Substitutions in a nanobody against a PaaI family thioesterase

The starting design is a 112-residue nanobody modelled against a PaaI family thioesterase from Bacteroidota. All structures and binding effects described here are predicted by computation; none was measured in a laboratory.

Target: MQWLDPVLVKATEGQLTFAYTIRPEMTNPIGTLHGGVTAAIIDDAIGATMFSLGEPHFYTTLNNVIDYFAPAWPGQEVLAITSLIKRGRQIVHAQCEIRERNENKLLARGISNLMRTDRKKEINT

Starting design: EVQLVESGGGLVQAGGSLRLSCVASGIILETSQLAWYRQPPGNERDWVATIKKSRIYYADSVKGRFTVSRDNAKNTLYLQMNSLEPEDTATYYCWDLTNDIWGQGTLVTVSS

Predicted starting complex, target first:
Amino acid sequence: MQWLDPVLVKATEGQLTFAYTIRPEMTNPIGTLHGGVTAAIIDDAIGATMFSLGEPHFYTTLNNVIDYFAPAWPGQEVLAITSLIKRGRQIVHAQCEIRERNENKLLARGISNLMRTDRKKEINT
Amino acid sequence: EVQLVESGGGLVQAGGSLRLSCVASGIILETSQLAWYRQPPGNERDWVATIKKSRIYYADSVKGRFTVSRDNAKNTLYLQMNSLEPEDTATYYCWDLTNDIWGQGTLVTVSS
Repeated sequence: MQWLDPVLVKATEGQLTFAYTIRPEMTNPIGTLHGGVTAAIIDDAIGATMFSLGEPHFYTTLNNVIDYFAPAWPGQEVLAITSLIKRGRQIVHAQCEIRERNENKLLARGISNLMRTDRKKEINT
Repeated sequence: EVQLVESGGGLVQAGGSLRLSCVASGIILETSQLAWYRQPPGNERDWVATIKKSRIYYADSVKGRFTVSRDNAKNTLYLQMNSLEPEDTATYYCWDLTNDIWGQGTLVTVSS
């Protein structure tokens, strides 16, 4: 997701941290980070986490359920901290917290289920 | 189209050094986010380092021993590995996070 411009800044077993800069075009009418962009960040970070495992199959998002706790503003950097809660044969259950980088304030939390497809990265065979 | 090719792997004694290269075609590395990962025998891939523009991040296990650099003219990403330990034995991959493309990997074996 080039538009979101993620940066992988830390990875430990089972948990990745991506940094995102909040830009003015990502805001809602009241000038804070749009909830839809927050959802895209969560989905993007979880997807990148799946790709970082070297898994040859593509995964598709089945759902993304988000709780929003606090606003974010243009110019802020937020951290998307992902965790793979359960990695089954077909279904992955994942979590992603969105935190403001400087104060570590929890801004949002997403829970997602992803389903493995039969498509592989090189070419669908 | 987009292709990443790693090279420079081999057998080295503990305490030694190697420099890995990742040559890209079909993309401009300067504007991409790239990572080095490694896969020890029988284990999952582990993150080693990330580079985007001038920002570089390292895993704690390699910090101070490994250095990432990029030659924009050659469209090549480098990983300089010093003070190698047997635990560094792995197949090393470069990953273009922006395009989700992996190289084929280059094997590094560190003997005691």

Residues are numbered sequentially along each chain, not by an antibody scheme. The nanobody sits along the target strand running from Val7 to Ala11. Its Gln33, in CDR1, hydrogen-bonds to the backbone of target Pro6 and Leu8. In CDR2, Thr50 also bonds to the Leu8 backbone, Tyr57 lies on target Val7 and Val9, and Lys52 forms a salt bridge with target Asp5. Framework Trp47 covers target Leu8 through Ala11, Tyr37 touches Leu8, and Glu44 pairs with target Arg87.

CDR3 residues Trp95 and Asp100, with framework Trp102, meet a target helix at Phe51 and Ser52, and Asp100 also pairs with target Lys121. In the same loop, Leu97 touches target Leu8 and Thr98 touches target Gln2. Each design below is made from the best one so far, the incumbent, and compared with it.

Alanine in place of Tyr57, with leucine in place of Asp100, ranks lower. The nanobody cannot be placed reliably, so only the old contacts offer clues. Losing the ring over target Val7 and Val9, the charge facing target Lys121, or both could be responsible.

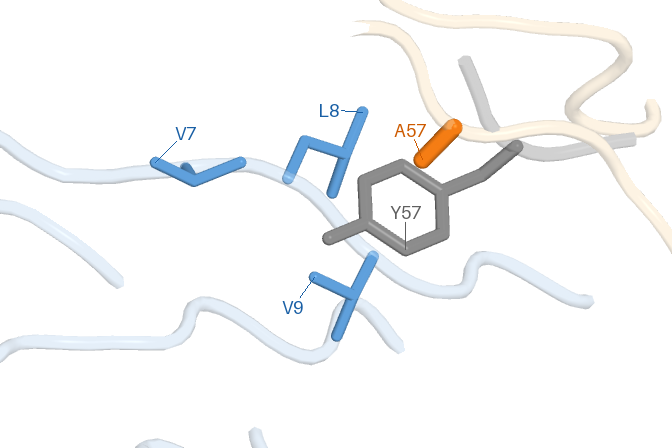
Alanine in place of Tyr57 beside target Val7, Leu8 and Val9, with the old side chain gray, the new one orange and target residues blue. Throughout, dashed lines are the polar contacts of just the one model drawn; a bond that most other predictions lack is treated as absent in the text.

With tyrosine in place of Thr50 and glycine in place of Thr98, predicted affinity falls. The binding geometry is uncertain. Tyrosine may be too large to keep threonine's hydrogen bond to target Leu8, and glycine has no side chain to offer target Gln2.

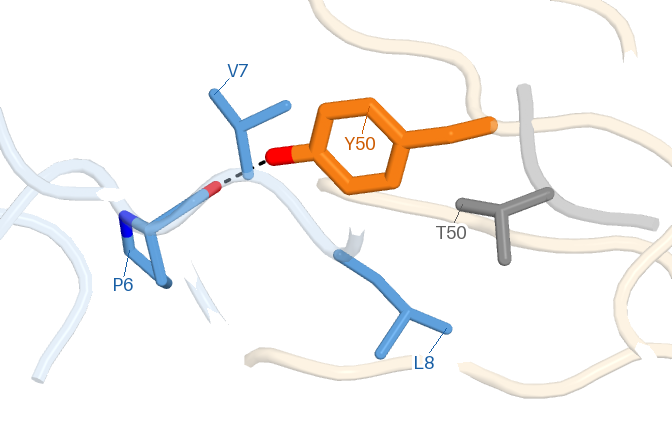
Tyrosine in place of Thr50, near target Pro6, Val7 and Leu8.

A design with alanine in place of Gln33 and valine in place of Asp100 is predicted to bind more weakly. It yields no dependable structure. Alanine cannot reproduce glutamine's bonds to the target backbone, nor valine the salt bridge to target Lys121, and either loss could matter.

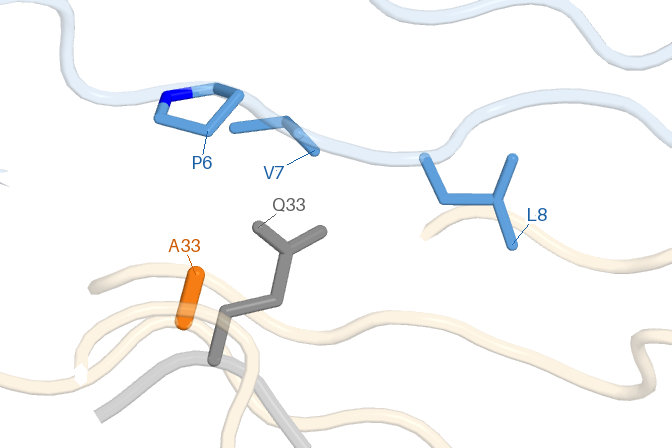
Alanine in place of Gln33, near target Pro6, Val7 and Leu8.

Valine in place of Thr50 and asparagine in place of Trp95 together rank lower. The new contacts are unresolved. Valine keeps threonine's shape but lacks the hydroxyl for bonding to target Leu8, while asparagine offers target Phe51 much less surface than tryptophan does.

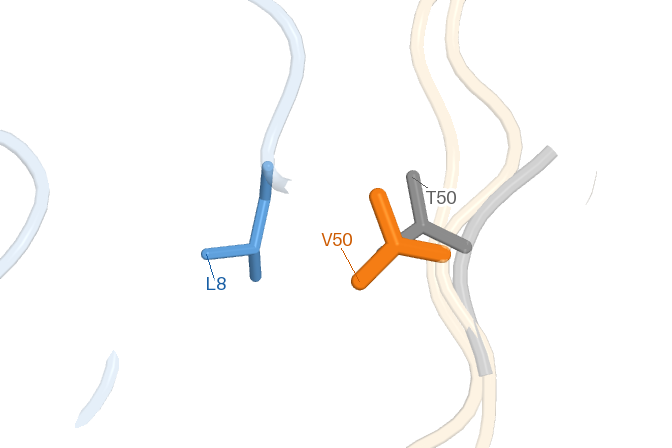
Valine in place of Thr50, overlaid on the earlier design's pose beside target Leu8.

With phenylalanine in place of Arg55 and methionine in place of Thr98, predicted affinity rises. Threonine touched only Gln2 of the target, whereas the longer, nonpolar methionine also reaches Met1 and Pro6. Binder Lys52 gains contact with target Val7. In CDR2, Arg55 only grazed target Val7 and Glu77, and Phe55 makes no lasting contact. Methionine looks the likelier contributor, though no design separates the two. Both substitutions pass into the new incumbent.

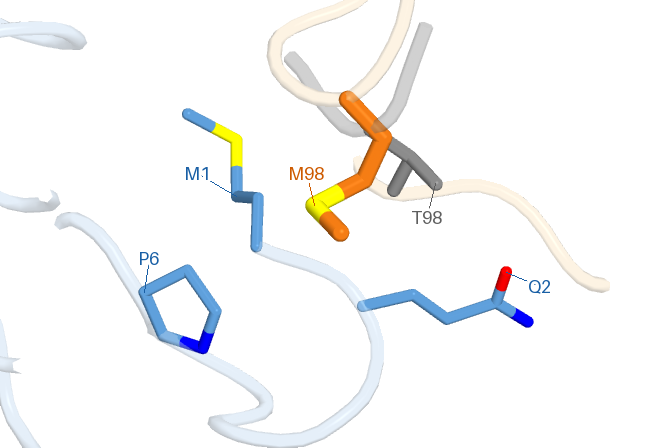
Methionine in place of Thr98, with target Met1, Gln2 and Pro6.

Aspartate in place of Tyr57 ranks far lower. In the incumbent the tyrosine rests on target Val9, and without it the model finds no convincing placement. A short, charged side chain probably suits this nonpolar patch poorly.

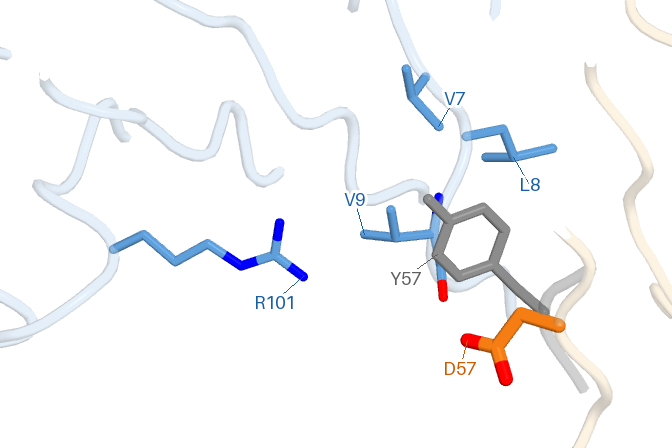
Aspartate in place of Tyr57, with target Val7, Leu8, Val9 and Arg101.

With phenylalanine in place of Trp95 and tryptophan in place of Leu97, predicted affinity falls sharply. No trustworthy complex emerges. One substitution shrinks the ring against target Phe51 and Ser52, and the other adds bulk where the incumbent's Leu97 now meets target Phe18.

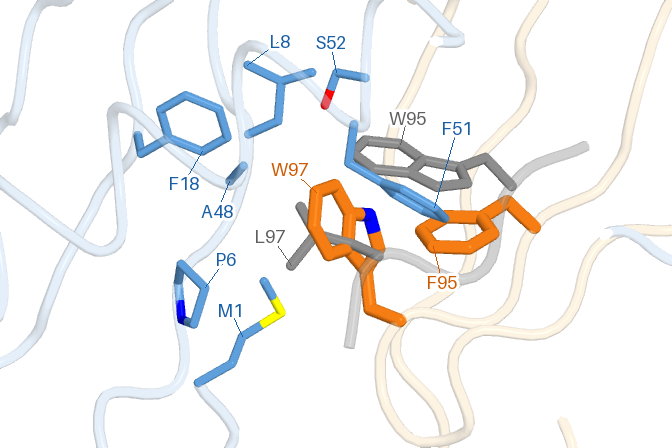
Phenylalanine in place of Trp95 and tryptophan in place of Leu97, near target Leu8, Phe18, Phe51 and Ser52.

Lysine in place of Tyr57 gives a design predicted to bind more weakly. Lysine still touches target Val9, presumably through its hydrocarbon stem, which may be why it costs less than aspartate. Binder Phe55 gains contact with target Val7 and Val9, but binder Tyr37 loses target Leu8.

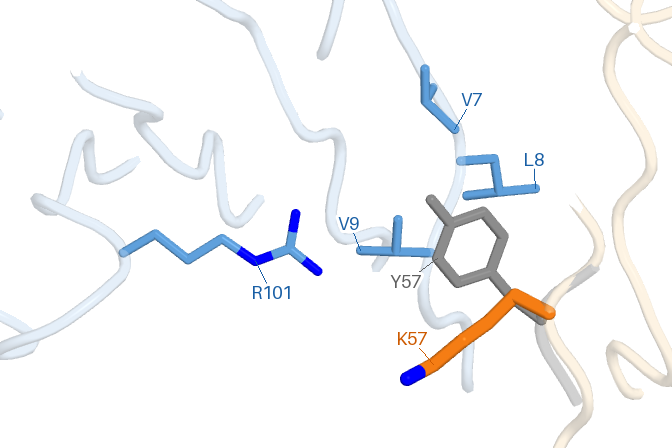
Lysine in place of Tyr57, with target Val7, Leu8, Val9 and Arg101.

Tryptophan in place of Leu97, this time alone, ranks far lower. Its placement is unreliable, but the large, rigid ring plausibly overfills the space beside target Phe18. This substitution could account for the earlier paired result, leaving the effect of phenylalanine at position 95 unknown.

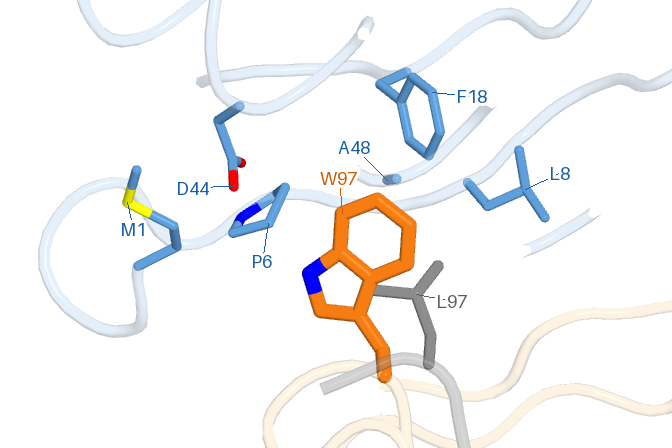
Tryptophan in place of Leu97, near target Pro6, Leu8, Phe18 and Ala48.

With methionine in place of Leu97, the design is predicted to bind more tightly. Methionine keeps the contact with target Phe18 and adds Pro6 and Ala48, while binder Trp102 gains target Gly54. Taken with the tryptophan result, this suggests a nonpolar recess that accepts a slim, flexible chain more readily than a broad ring. This design becomes the incumbent.

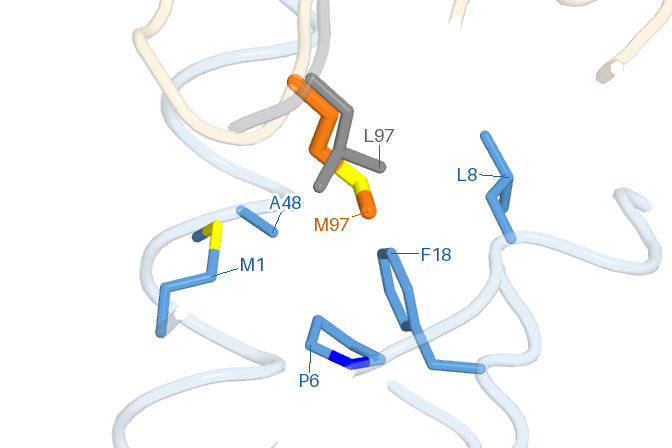
Methionine in place of Leu97, near target Pro6, Leu8, Phe18 and Ala48.

Glutamate in place of Asp100 makes predicted affinity fall steeply. Aspartate lies against target Phe51 while pairing with Lys121, and the variant cannot be positioned with confidence. Since the charge is unchanged, the extra methylene probably upsets a closely fitted arrangement.

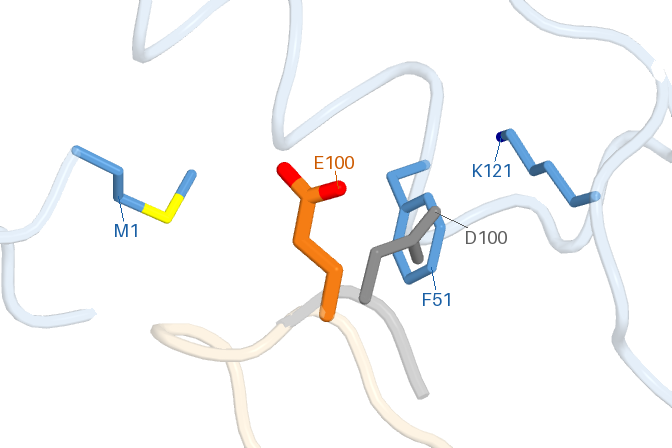
Glutamate in place of Asp100, with target Met1, Phe51 and Lys121.

Arginine in place of Gln33, combined with methionine in place of Tyr57, ranks far lower. How it would sit is unclear. Arginine may be too long to keep glutamine's bonds to target Pro6 and Leu8, and methionine gives up the flat ring over target Val7 and Val9.

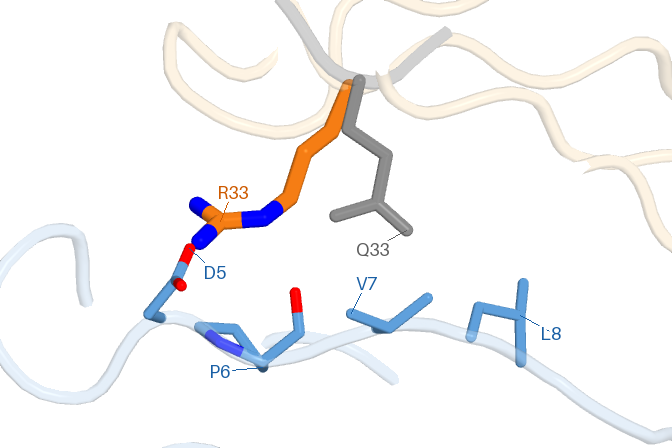
Arginine in place of Gln33, overlaid on the earlier design's pose near target Asp5, Pro6, Val7 and Leu8.

Aspartate in place of Ile28 and isoleucine in place of Leu29 leave predicted affinity essentially unchanged. Neither CDR1 position holds a contact with the target before or after, which fits the result. The incumbent stays.

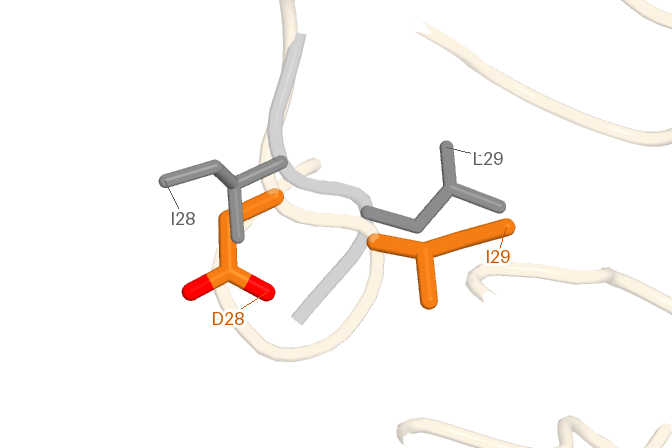
Aspartate in place of Ile28 and isoleucine in place of Leu29, with no target residue near enough to draw.

A design with histidine in place of Tyr57 and arginine in place of Asp100 is predicted to bind much more weakly. It has no well-defined placement. Arginine would put positive charge beside target Lys121, and histidine is a smaller, more polar cover for target Val7 and Val9.

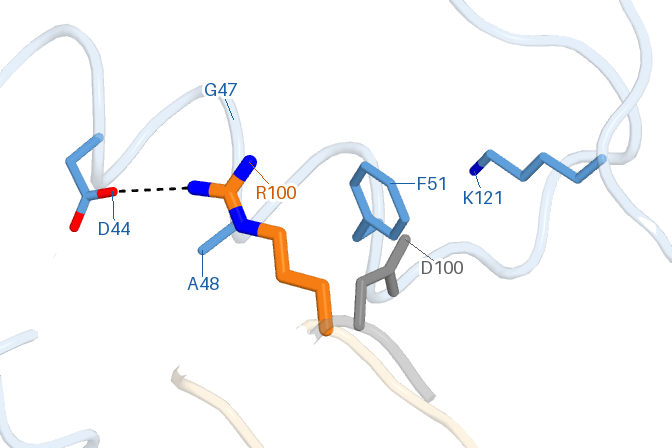
Arginine in place of Asp100, near target Asp44, Phe51 and Lys121.

Isoleucine in place of Leu29, with aspartate in place of Phe55, ranks higher. Neither position engages the target steadily before or after, so the contacts do not explain the gain. Ile29 also appeared in a neutral pair, which hints at Asp55, but neither is tested alone. The incumbent now carries both.

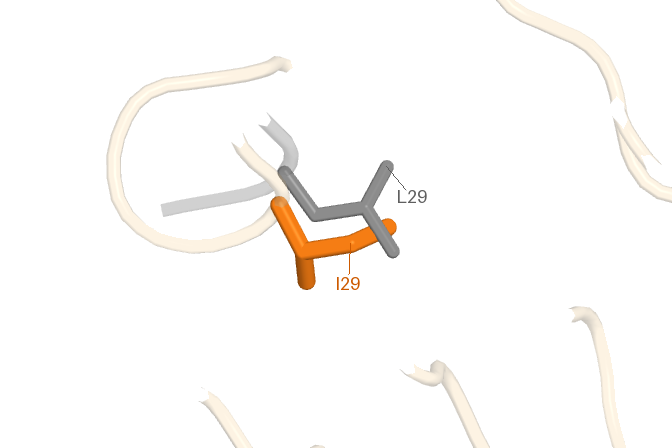
Isoleucine in place of Leu29, with no target residue near enough to draw.

With methionine in place of Gln33, predicted affinity falls. Methionine rests against target Pro6 and Val7 but loses glutamine's hydrogen bonds to the Pro6 and Leu8 backbone. Binder Lys52 picks up a bond to that Pro6 backbone, apparently too little to compensate.

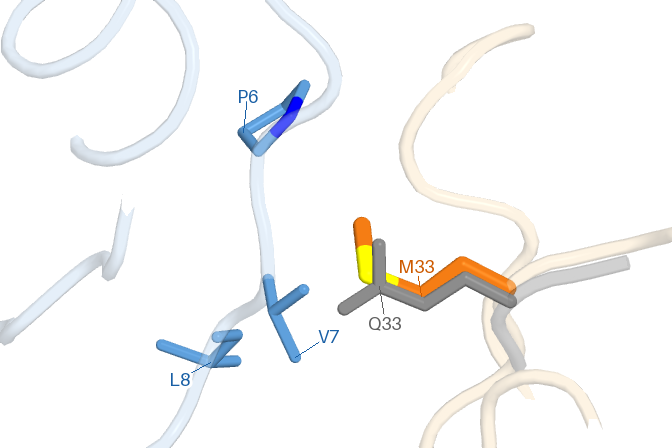
Methionine in place of Gln33, with target Pro6, Val7 and Leu8.

Proline in place of Trp95 and asparagine in place of Asp100 rank far lower. The modelled complex is too uncertain to interpret. Proline removes the ring against target Phe51 and Ser52 and may distort the base of CDR3, while neutral asparagine cannot form the salt bridge to target Lys121.

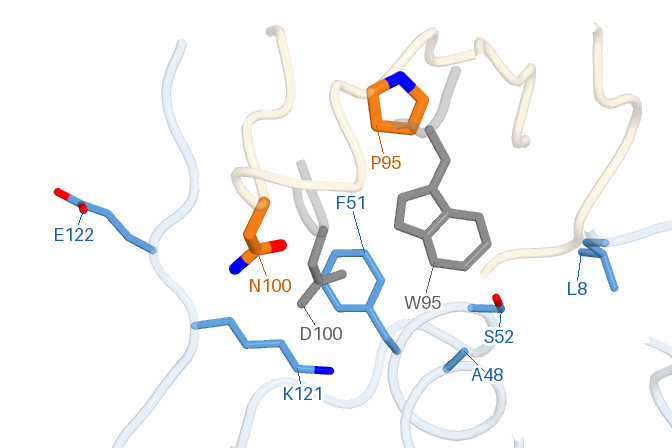
Proline in place of Trp95 and asparagine in place of Asp100, near target Phe51, Ser52 and Lys121.

The best design overall has isoleucine in place of Leu29, aspartate in place of Arg55, and methionine in place of both Leu97 and Thr98. It ranks far higher than the start, and its interface is predicted with moderate confidence.

Final design: EVQLVESGGGLVQAGGSLRLSCVASGIIIETSQLAWYRQPPGNERDWVATIKKSDIYYADSVKGRFTVSRDNAKNTLYLQMNSLEPEDTATYYCWDMMNDIWGQGTLVTVSS

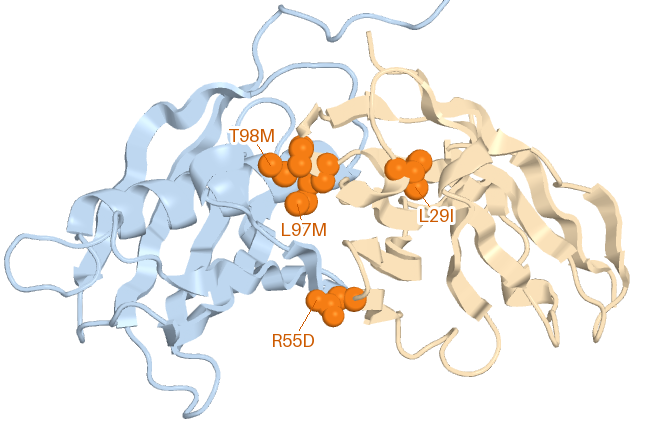
The whole final complex, with the target pale blue, the binder pale orange and side chains that differ from the start as orange spheres.

Against this target, the predictions favor a binder that hydrogen-bonds to the backbone at Pro6 and Leu8 while covering the nonpolar side chains nearby. Binder Gln33 and Thr50 supply the bonds, and Tyr37, Trp47 and Tyr57 supply aromatic cover. Single substitutions support keeping glutamine at 33 and tyrosine at 57. In CDR3, the predictions favor flexible nonpolar chains: methionine at 97 against target Pro6 and Phe18 and, less certainly, methionine at 98 against target Met1, Gln2 and Pro6. Position 100 does best with the short acid aspartate beside target Phe51 and Lys121.

Binder Thr50 and Trp95 look worth keeping, though they change only in paired substitutions. The framework contacts and the salt bridges from binder Glu44 and Lys52 remain in the final design but are untested. The predictions argue against a charge at binder position 57, a bulky ring at 97, a longer acid at 100, and trading the hydrogen bonds at 33 for nonpolar contact.